The target is a bacterial leucine-rich repeat protein.

Target sequence: MMTSLDKYLEIIKKGFSERENLMAMEPLHSIEEIAPLLDETLTYKEFIDINRLLRQKYIVENPEDMLKDVDFNQLSLPSNTRVIYLMGSKSDVLDFSIYEQVEKILLVGARRVRKIILPQNDCVKALGISSMTNLETIENISFHTGMRYLHVDYGVKLPDFDFIRDLNQLLYLSFTANKNLPELDFIQSSSELRFLDFVDTSIFNYASTVSYLKSLKHLRFLTTGRTNQKQRELLRRELPHVCMREE

Starting nanobody, numbered sequentially along the chain: EVQLVESGGGVVQPGGSLRLSCAASGFTFSRYSMYWYRQAAGIERELIASILPGDFPEYVDSVKGRFTISRDNSENTMYLQMNSLRAEDTGLYYCAAAGGPFPFPRHTYLIDYWGQGTLVTVSS

Backbone model:
Amino acid sequence: MMTSLDKYLEIIKKGFSERENLMAMEPLHSIEEIAPLLDETLTYKEFIDINRLLRQKYIVENPEDMLKDVDFNQLSLPSNTRVIYLMGSKSDVLDFSIYEQVEKILLVGARRVRKIILPQNDCVKALGISSMTNLETIENISFHTGMRYLHVDYGVKLPDFDFIRDLNQLLYLSFTANKNLPELDFIQSSSELRFLDFVDTSIFNYASTVSYLKSLKHLRFLTTGRTNQKQRELLRRELPHVCMREE
Amino acid sequence: EVQLVESGGGVVQPGGSLRLSCAASGFTFSRYSMYWYRQAAGIERELIASILPGDFPEYVDSVKGRFTISRDNSENTMYLQMNSLRAEDTGLYYCAAAGGPFPFPRHTYLIDYWGQGTLVTVSS
Repeated sequence: MMTSLDKYLEIIKKGFSERENLMAMEPLHSIEEIAPLLDETLTYKEFIDINRLLRQKYIVENPEDMLKDVDFNQLSLPSNTRVIYLMGSKSDVLDFSIYEQVEKILLVGARRVRKIILPQNDCVKALGISSMTNLETIENISFHTGMRYLHVDYGVKLPDFDFIRDLNQLLYLSFTANKNLPELDFIQSSSELRFLDFVDTSIFNYASTVSYLKSLKHLRFLTTGRTNQKQRELLRRELPHVCMREE
Repeated sequence: EVQLVESGGGVVQPGGSLRLSCAASGFTFSRYSMYWYRQAAGIERELIASILPGDFPEYVDSVKGRFTISRDNSENTMYLQMNSLRAEDTGLYYCAAAGGPFPFPRHTYLIDYWGQGTLVTVSS
């Protein structure tokens, strides 16, 4: 009998021609189902296919559950709701504090939202934030120390990512197209991190950032999109075991 | 077999308009984010507009206000209405698709499917 890991390895190794099979797969309820896959010897394209798997089958369980342009604070979702998927919003504030069993939250294109309030517990394992260009605050995120997956794309009004210091169980971290950062000092606690993506996020102090990345003993995959040749050479020299895009 | 087939390209004078279409088959269209990319000679493909599964359009600054992306899930078709065309809009326009409701992949490595492209020429 083929294990879940063996099935995912087969699909990933077949690569480009089997992308249809990724969409047909059952959703991943826990990232632990594929965490060992990240420890395999994989090519760059195979790691990109894992990124697709996480974004298509992990953070999104059922696309039909999408709530579009709702006034979320007026909704009456079941109190045992585990997965919340919002596209757009009528509100400036998204208050999730009453959903004490929520494990996954995906927020896309809610440009009016300035503040998110998470429950004061440790239940959120996955948080996805895309195109929330006025987001300034994510309250209570530091309680969720067991978080495994975080992506923040276009979070241009967030003042910093210091809250990541408390998220020391992250396996996957992506923060693309964000404000310029002096360095990635906040990732030092992310000792379980396998996958790091900061495409289109500029780093001022690159040498210190490479030092922080070296401390991540389990890091397997790194993508960047704003590096010069000198920076790329430094990354390859100092992180020889990390799979990166060839330039 | 997945297919993305663009149409509607052509030659137009500056200030003119064109409407591009992308007919899709072989996948669940309503679950995919759809994109228009363009490629001018000697330049890498660039994203210009996207429309997520929830009909959430996004545009790069150079086309915002002039181009309108839309989709018709019942017809498995995406459109790009291009108004006030400029010479710098000349290029090969590609339809692209990626599963899930994710925003602008600045790099094309997250795109699942590509069309063949349709040529738009803006010349006086």

All structures and binding effects described here are computed predictions, not measurements.

In the first round, G54L likely makes the nanobody a tighter binder than the starting design. Gly54, in CDR2, offers only a backbone hydrogen bond to target Lys68. Leucine keeps that bond and rests its side chain against target Met66 and Lys68, so the gain plausibly comes from covering nonpolar surface. This variant becomes the parent sequence, the best design so far, against which the next substitution is judged.

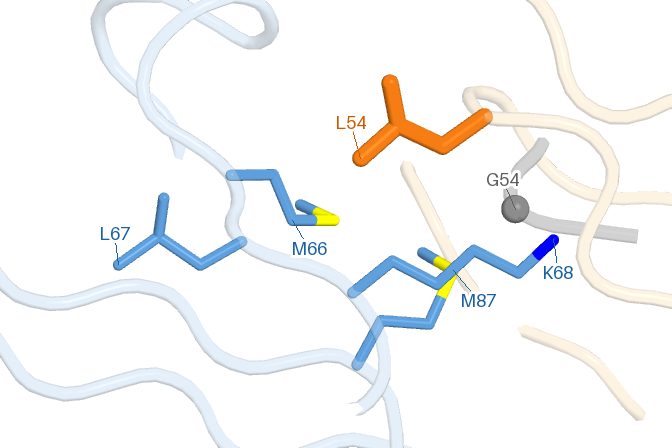
G54L near target Met66, Lys68 and Met87, with the old side chain in gray, the new one in orange and target residues in blue. In every panel, a dashed line is a polar contact in that particular model; the text counts only contacts that most of the models share.

Round two brings Y109D, and predicted affinity improves greatly. In CDR3, Tyr109 leans on target Ile48. Aspartate retains that contact while adding a hydrogen bond to target Tyr44 and a salt bridge with target Arg245. A small, negatively charged group appears to suit these polar partners better than an aromatic ring does. Asp109 joins the parent sequence.

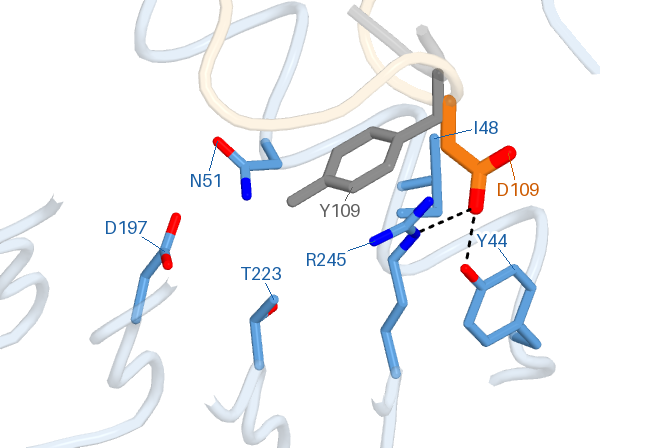
Y109D among target Tyr44, Ile48 and Arg245.

Under D109F, in round three, the interface is expected to weaken. Phenylalanine still touches target Ile48 and Arg245, but it can form neither the salt bridge nor the hydrogen bond to target Tyr44. This suggests that filling the space is not enough, and the parent sequence keeps aspartate.

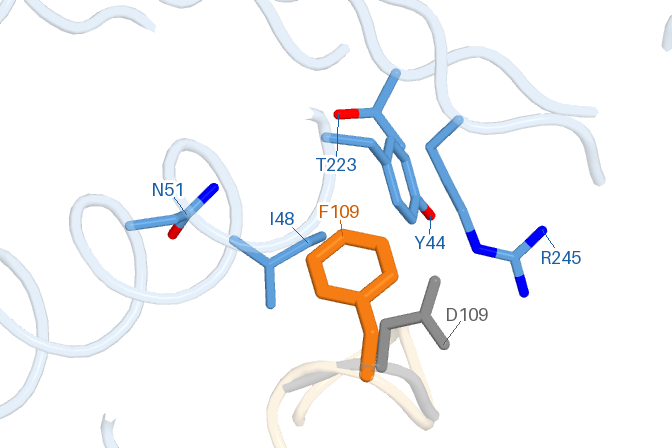
D109F beside target Tyr44, Ile48 and Arg245.

In round four, F56L likely makes the nanobody a far looser binder than the parent sequence. The CDR2 phenylalanine spreads across target Lys68, Met87, Gly88 and Gly109, whereas leucine reaches only Met87. Both side chains are hydrophobic, so shape is the probable difference: a broad, flat ring can lie close to the backbone that glycines leave exposed. Phe56 stays.

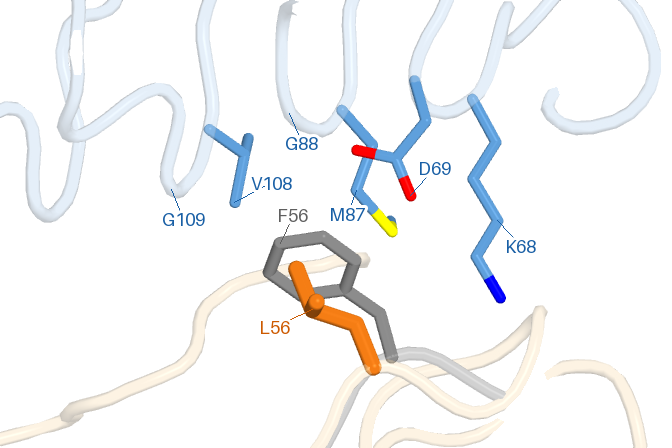
F56L with target Lys68, Met87, Gly88 and Gly109.

After D55G, in round five, computed affinity is sharply reduced. Asp55 in CDR2 makes a backbone hydrogen bond to target Lys68, while glycine has no lasting contact with the target. Glycine has the same backbone bonding groups, so the cost may be indirect, perhaps from added flexibility between binder Leu54 and Phe56. The substitution is dropped.

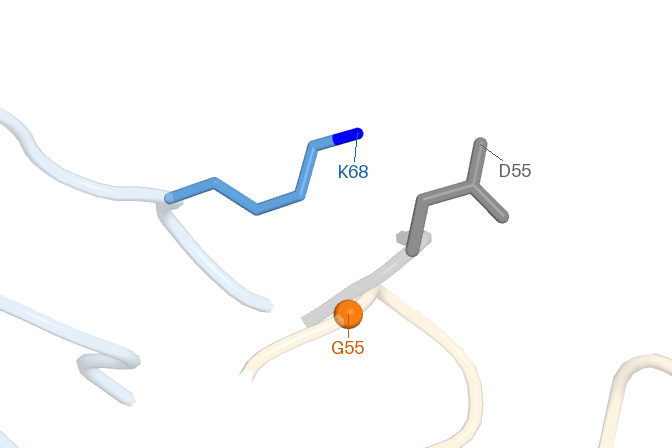
D55G next to target Lys68.

With D112T, in round six, the modelled interface becomes neither clearly stronger nor weaker. Asp112 in CDR3 forms a salt bridge with target Arg52 and a hydrogen bond to target Gln56. Threonine instead lies against target Arg19 and makes a backbone hydrogen bond to it. The new contacts may offset those lost, and the parent sequence is unchanged.

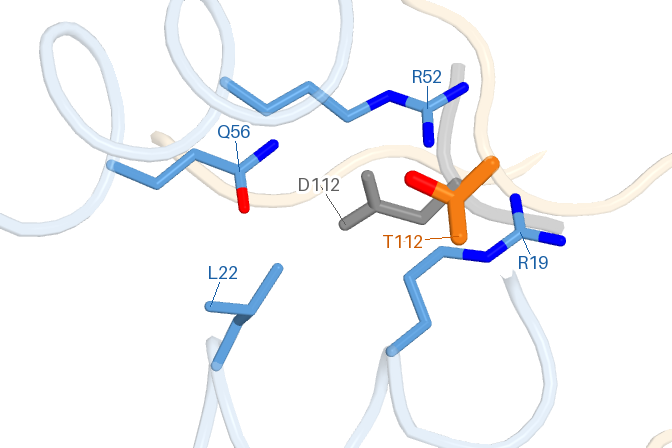
D112T among target Arg19, Arg52 and Gln56.

In round seven, G100Q likely tightens binding relative to the parent sequence. Gly100 in CDR3 only grazes target Gln56. Glutamine lies along target Arg55 and hydrogen-bonds to it, a reasonable pairing because its amide oxygen can accept a bond from arginine. Binder Phe56 also gains contact with target Val108, Arg111 and Ser131, so part of the benefit may arise in CDR2. Gln100 is carried forward.

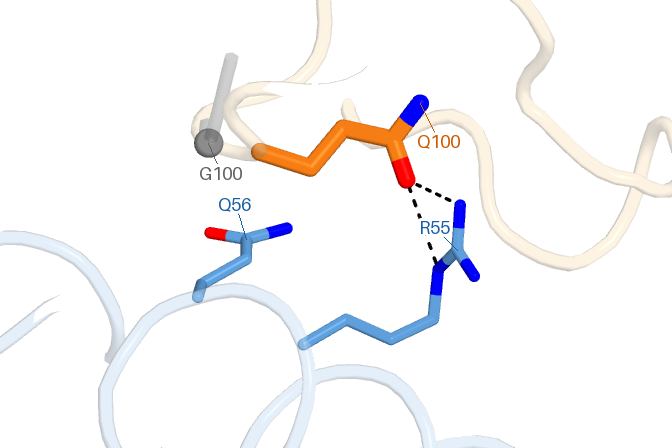
G100Q beside target Arg55 and Gln56.

Round eight tests L110T, and predicted affinity falls steeply. Leu110 in CDR3 sits against target Asn51 and Arg55, while the shorter threonine merely brushes target Asn51 and Arg52. Even polar residues have carbon segments to pack against, and leucine seems to have the reach to use them. Several CDR2 contacts also disappear. Leu110 is retained.

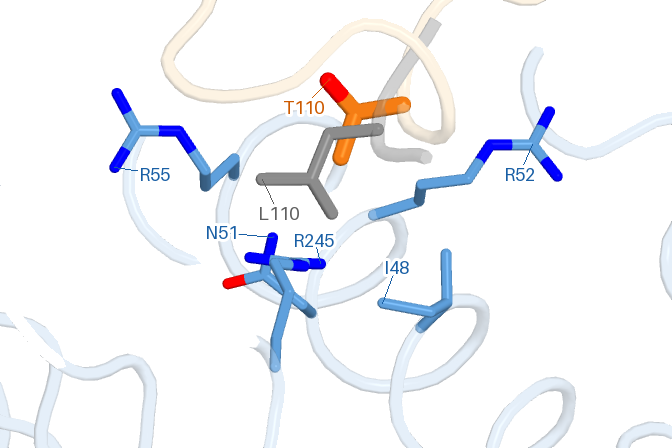
L110T near target Asn51, Arg52 and Arg55.

Under F104P, in round nine, the interface is predicted to become weaker. The CDR3 phenylalanine covers target Asp153 and Tyr154, and proline exchanges that packing for a backbone hydrogen bond to Tyr154. The bond apparently does not repay the loss of the aromatic ring, and proline may also constrain the loop. The parent sequence keeps Phe104.

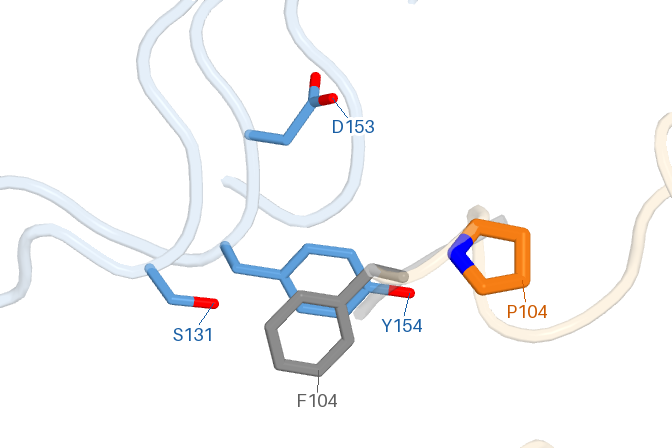
F104P with target Ser131, Asp153 and Tyr154.

In round ten, D109Y restores the starting residue and likely gives a looser binder than the parent sequence. Tyrosine contacts target Ile48 and Arg245 and finds a hydrogen bond to target Thr223, but gives up the bond to target Tyr44 and the salt bridge. Both aromatic residues thus trail aspartate here, which supports a preference for a compact acid. Asp109 remains.

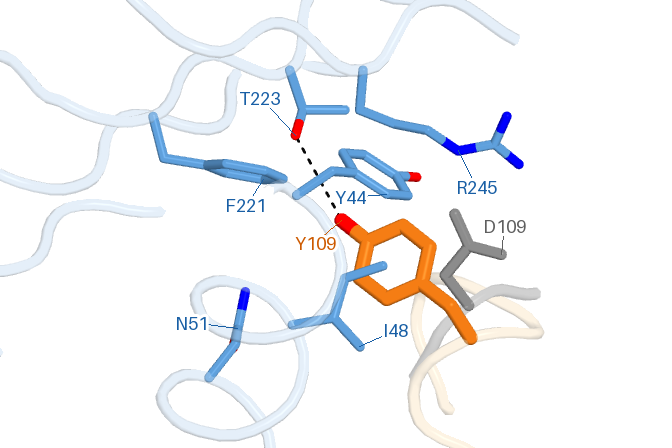
D109Y among target Tyr44, Ile48, Thr223 and Arg245.

After Y32V, in round eleven, computed affinity is essentially unchanged. Tyr32 in CDR1 rests on target Met23, and valine makes no persistent contact in its place. That packing therefore seems to contribute little, a reminder that a visible contact need not be an important one. With no gain, the parent sequence keeps tyrosine.

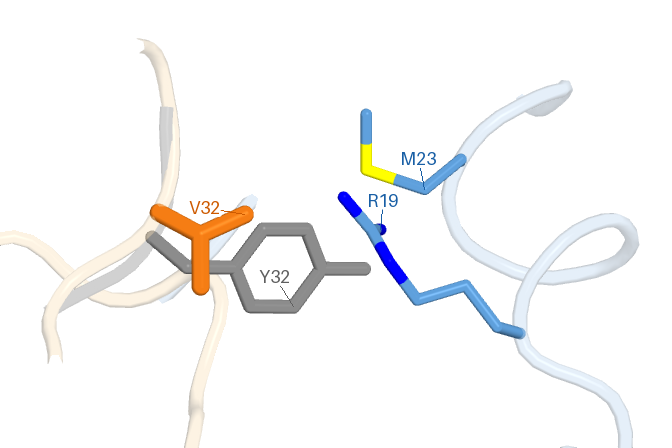
Y32V near target Arg19 and Met23.

With A98Q, in round twelve, the interface is expected to weaken. Neither alanine nor glutamine at this CDR3 position holds a contact with the target, so direct interactions do not explain the result. Binder Phe56 and Glu58 both lose touch with target Ser131, hinting that the larger side chain shifts how the loops sit. Ala98 stays.

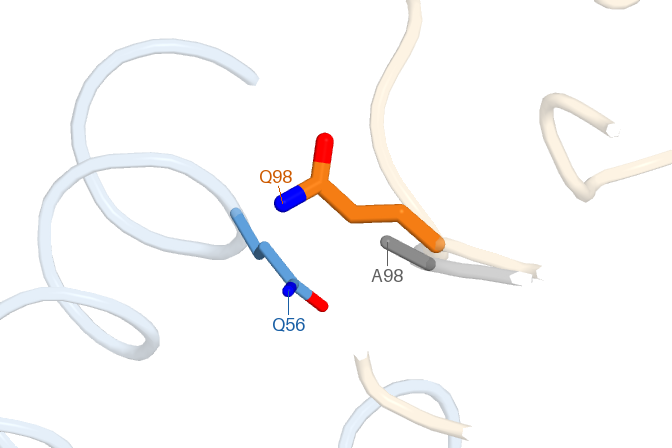
A98Q with target Gln56.

In round thirteen, E58D likely leaves binding neither tighter nor looser. Either acid at this CDR2 position forms a salt bridge with target Arg111 and a hydrogen bond to target Ser131. The shorter side chain is presumably tolerated because its carboxylate still reaches the same partners. Glu58 remains in the parent sequence.

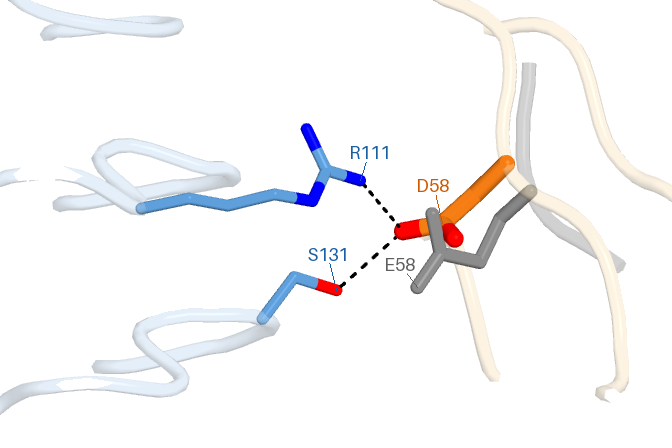
E58D beside target Arg111 and Ser131.

Round fourteen introduces P105Y, and predicted affinity is greatly reduced. Pro105 in CDR3 hardly meets target Arg55, whereas tyrosine settles against target Ala177 and Asp200. More contact at this position therefore accompanies a poorer result. Proline may be holding the loop in a useful shape, and without it binder Arg106 comes near the like charge of target Arg226. The proline is kept.

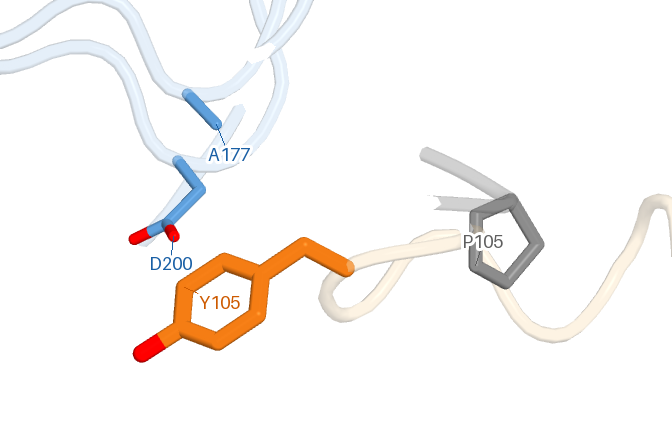
P105Y near target Ala177 and Asp200, with the old binder laid onto the new pose.

Under R106N, in round fifteen, the modelled interface stays about as strong as before. Arg106 in CDR3 forms salt bridges with target Asp153 and Asp197 and touches target His151, Phe175 and Val199. Asparagine preserves the Val199 contact and arginine's hydrogen bonds to target Ser174 and Thr176, but loses the rest. The salt bridges may barely repay the cost of removing water from the charges. The parent sequence retains arginine.

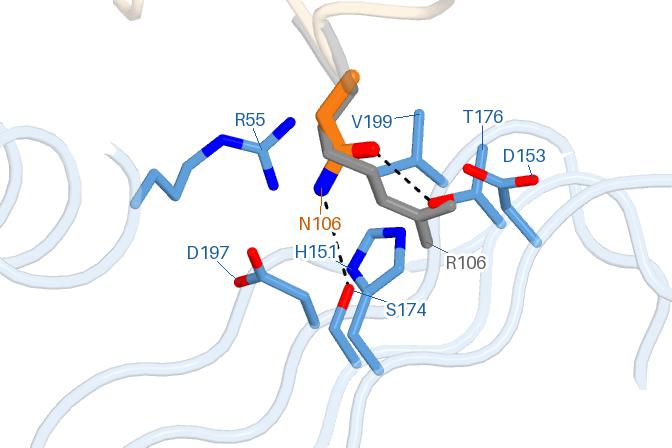
R106N among target Asp153, Ser174, Thr176, Asp197 and Val199.

In round sixteen, H107R likely makes the nanobody a much looser binder. His107 in CDR3 lies against target Arg245 and hydrogen-bonds to it. Arginine instead forms a salt bridge with target Asp197 and touches target Val199. A neutral histidine can accept a hydrogen bond from Arg245, whereas another positive side chain may be repelled, and the new salt bridge evidently does not compensate. His107 stays.

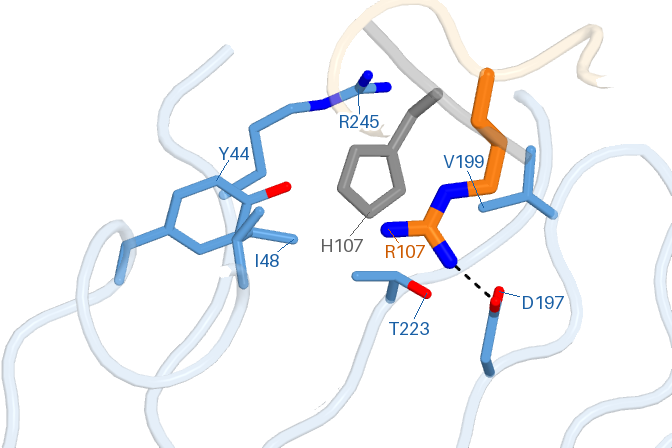
H107R with target Asp197, Val199 and Arg245.

The best design overall is G54L+G100Q+Y109D. It is predicted to bind far better than the starting nanobody, and its interface is modelled with confidence.

Final sequence: EVQLVESGGGVVQPGGSLRLSCAASGFTFSRYSMYWYRQAAGIERELIASILPLDFPEYVDSVKGRFTISRDNSENTMYLQMNSLRAEDTGLYYCAAAGQPFPFPRHTDLIDYWGQGTLVTVSS

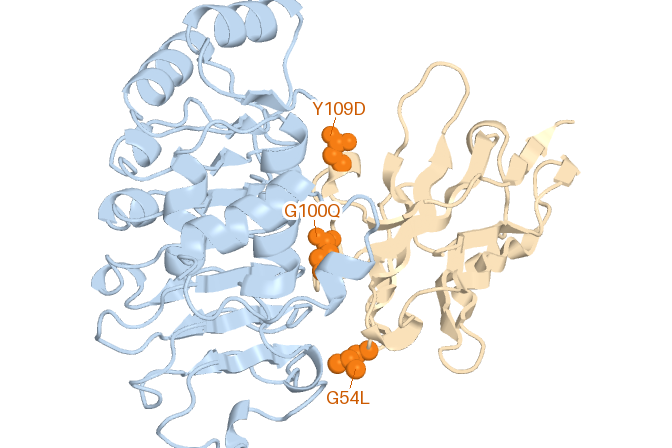
The whole final complex, with the target in pale blue, the binder in pale orange and the side chains from G54L+G100Q+Y109D as orange spheres.

Against this target, the predictions favor an interface carried by CDR2 and CDR3. In CDR2, they favor a hydrophobic leucine at 54 against target Met66 and Lys68, and an aromatic ring at 56 over target Met87 and Gly109. In CDR3, they favor side chains that complement the target's arginines: glutamine at 100 for Arg55, and histidine at 107 and especially aspartate at 109 for Arg245. Nonpolar bulk is preferred at binder position 104, where phenylalanine meets target Tyr154, and at 110, where leucine meets target Asn51 and Arg55.

The models allow some freedom at binder positions 32, 58, 106 and 112, at least for the single substitutions tried. They disfavor aromatic residues at 109, arginine at 107 and the smaller replacements tested at 56, 104 and 110. They also favor leaving binder Asp55, Ala98 and Pro105 in place, since these residues touch the target little but may shape the loops that do.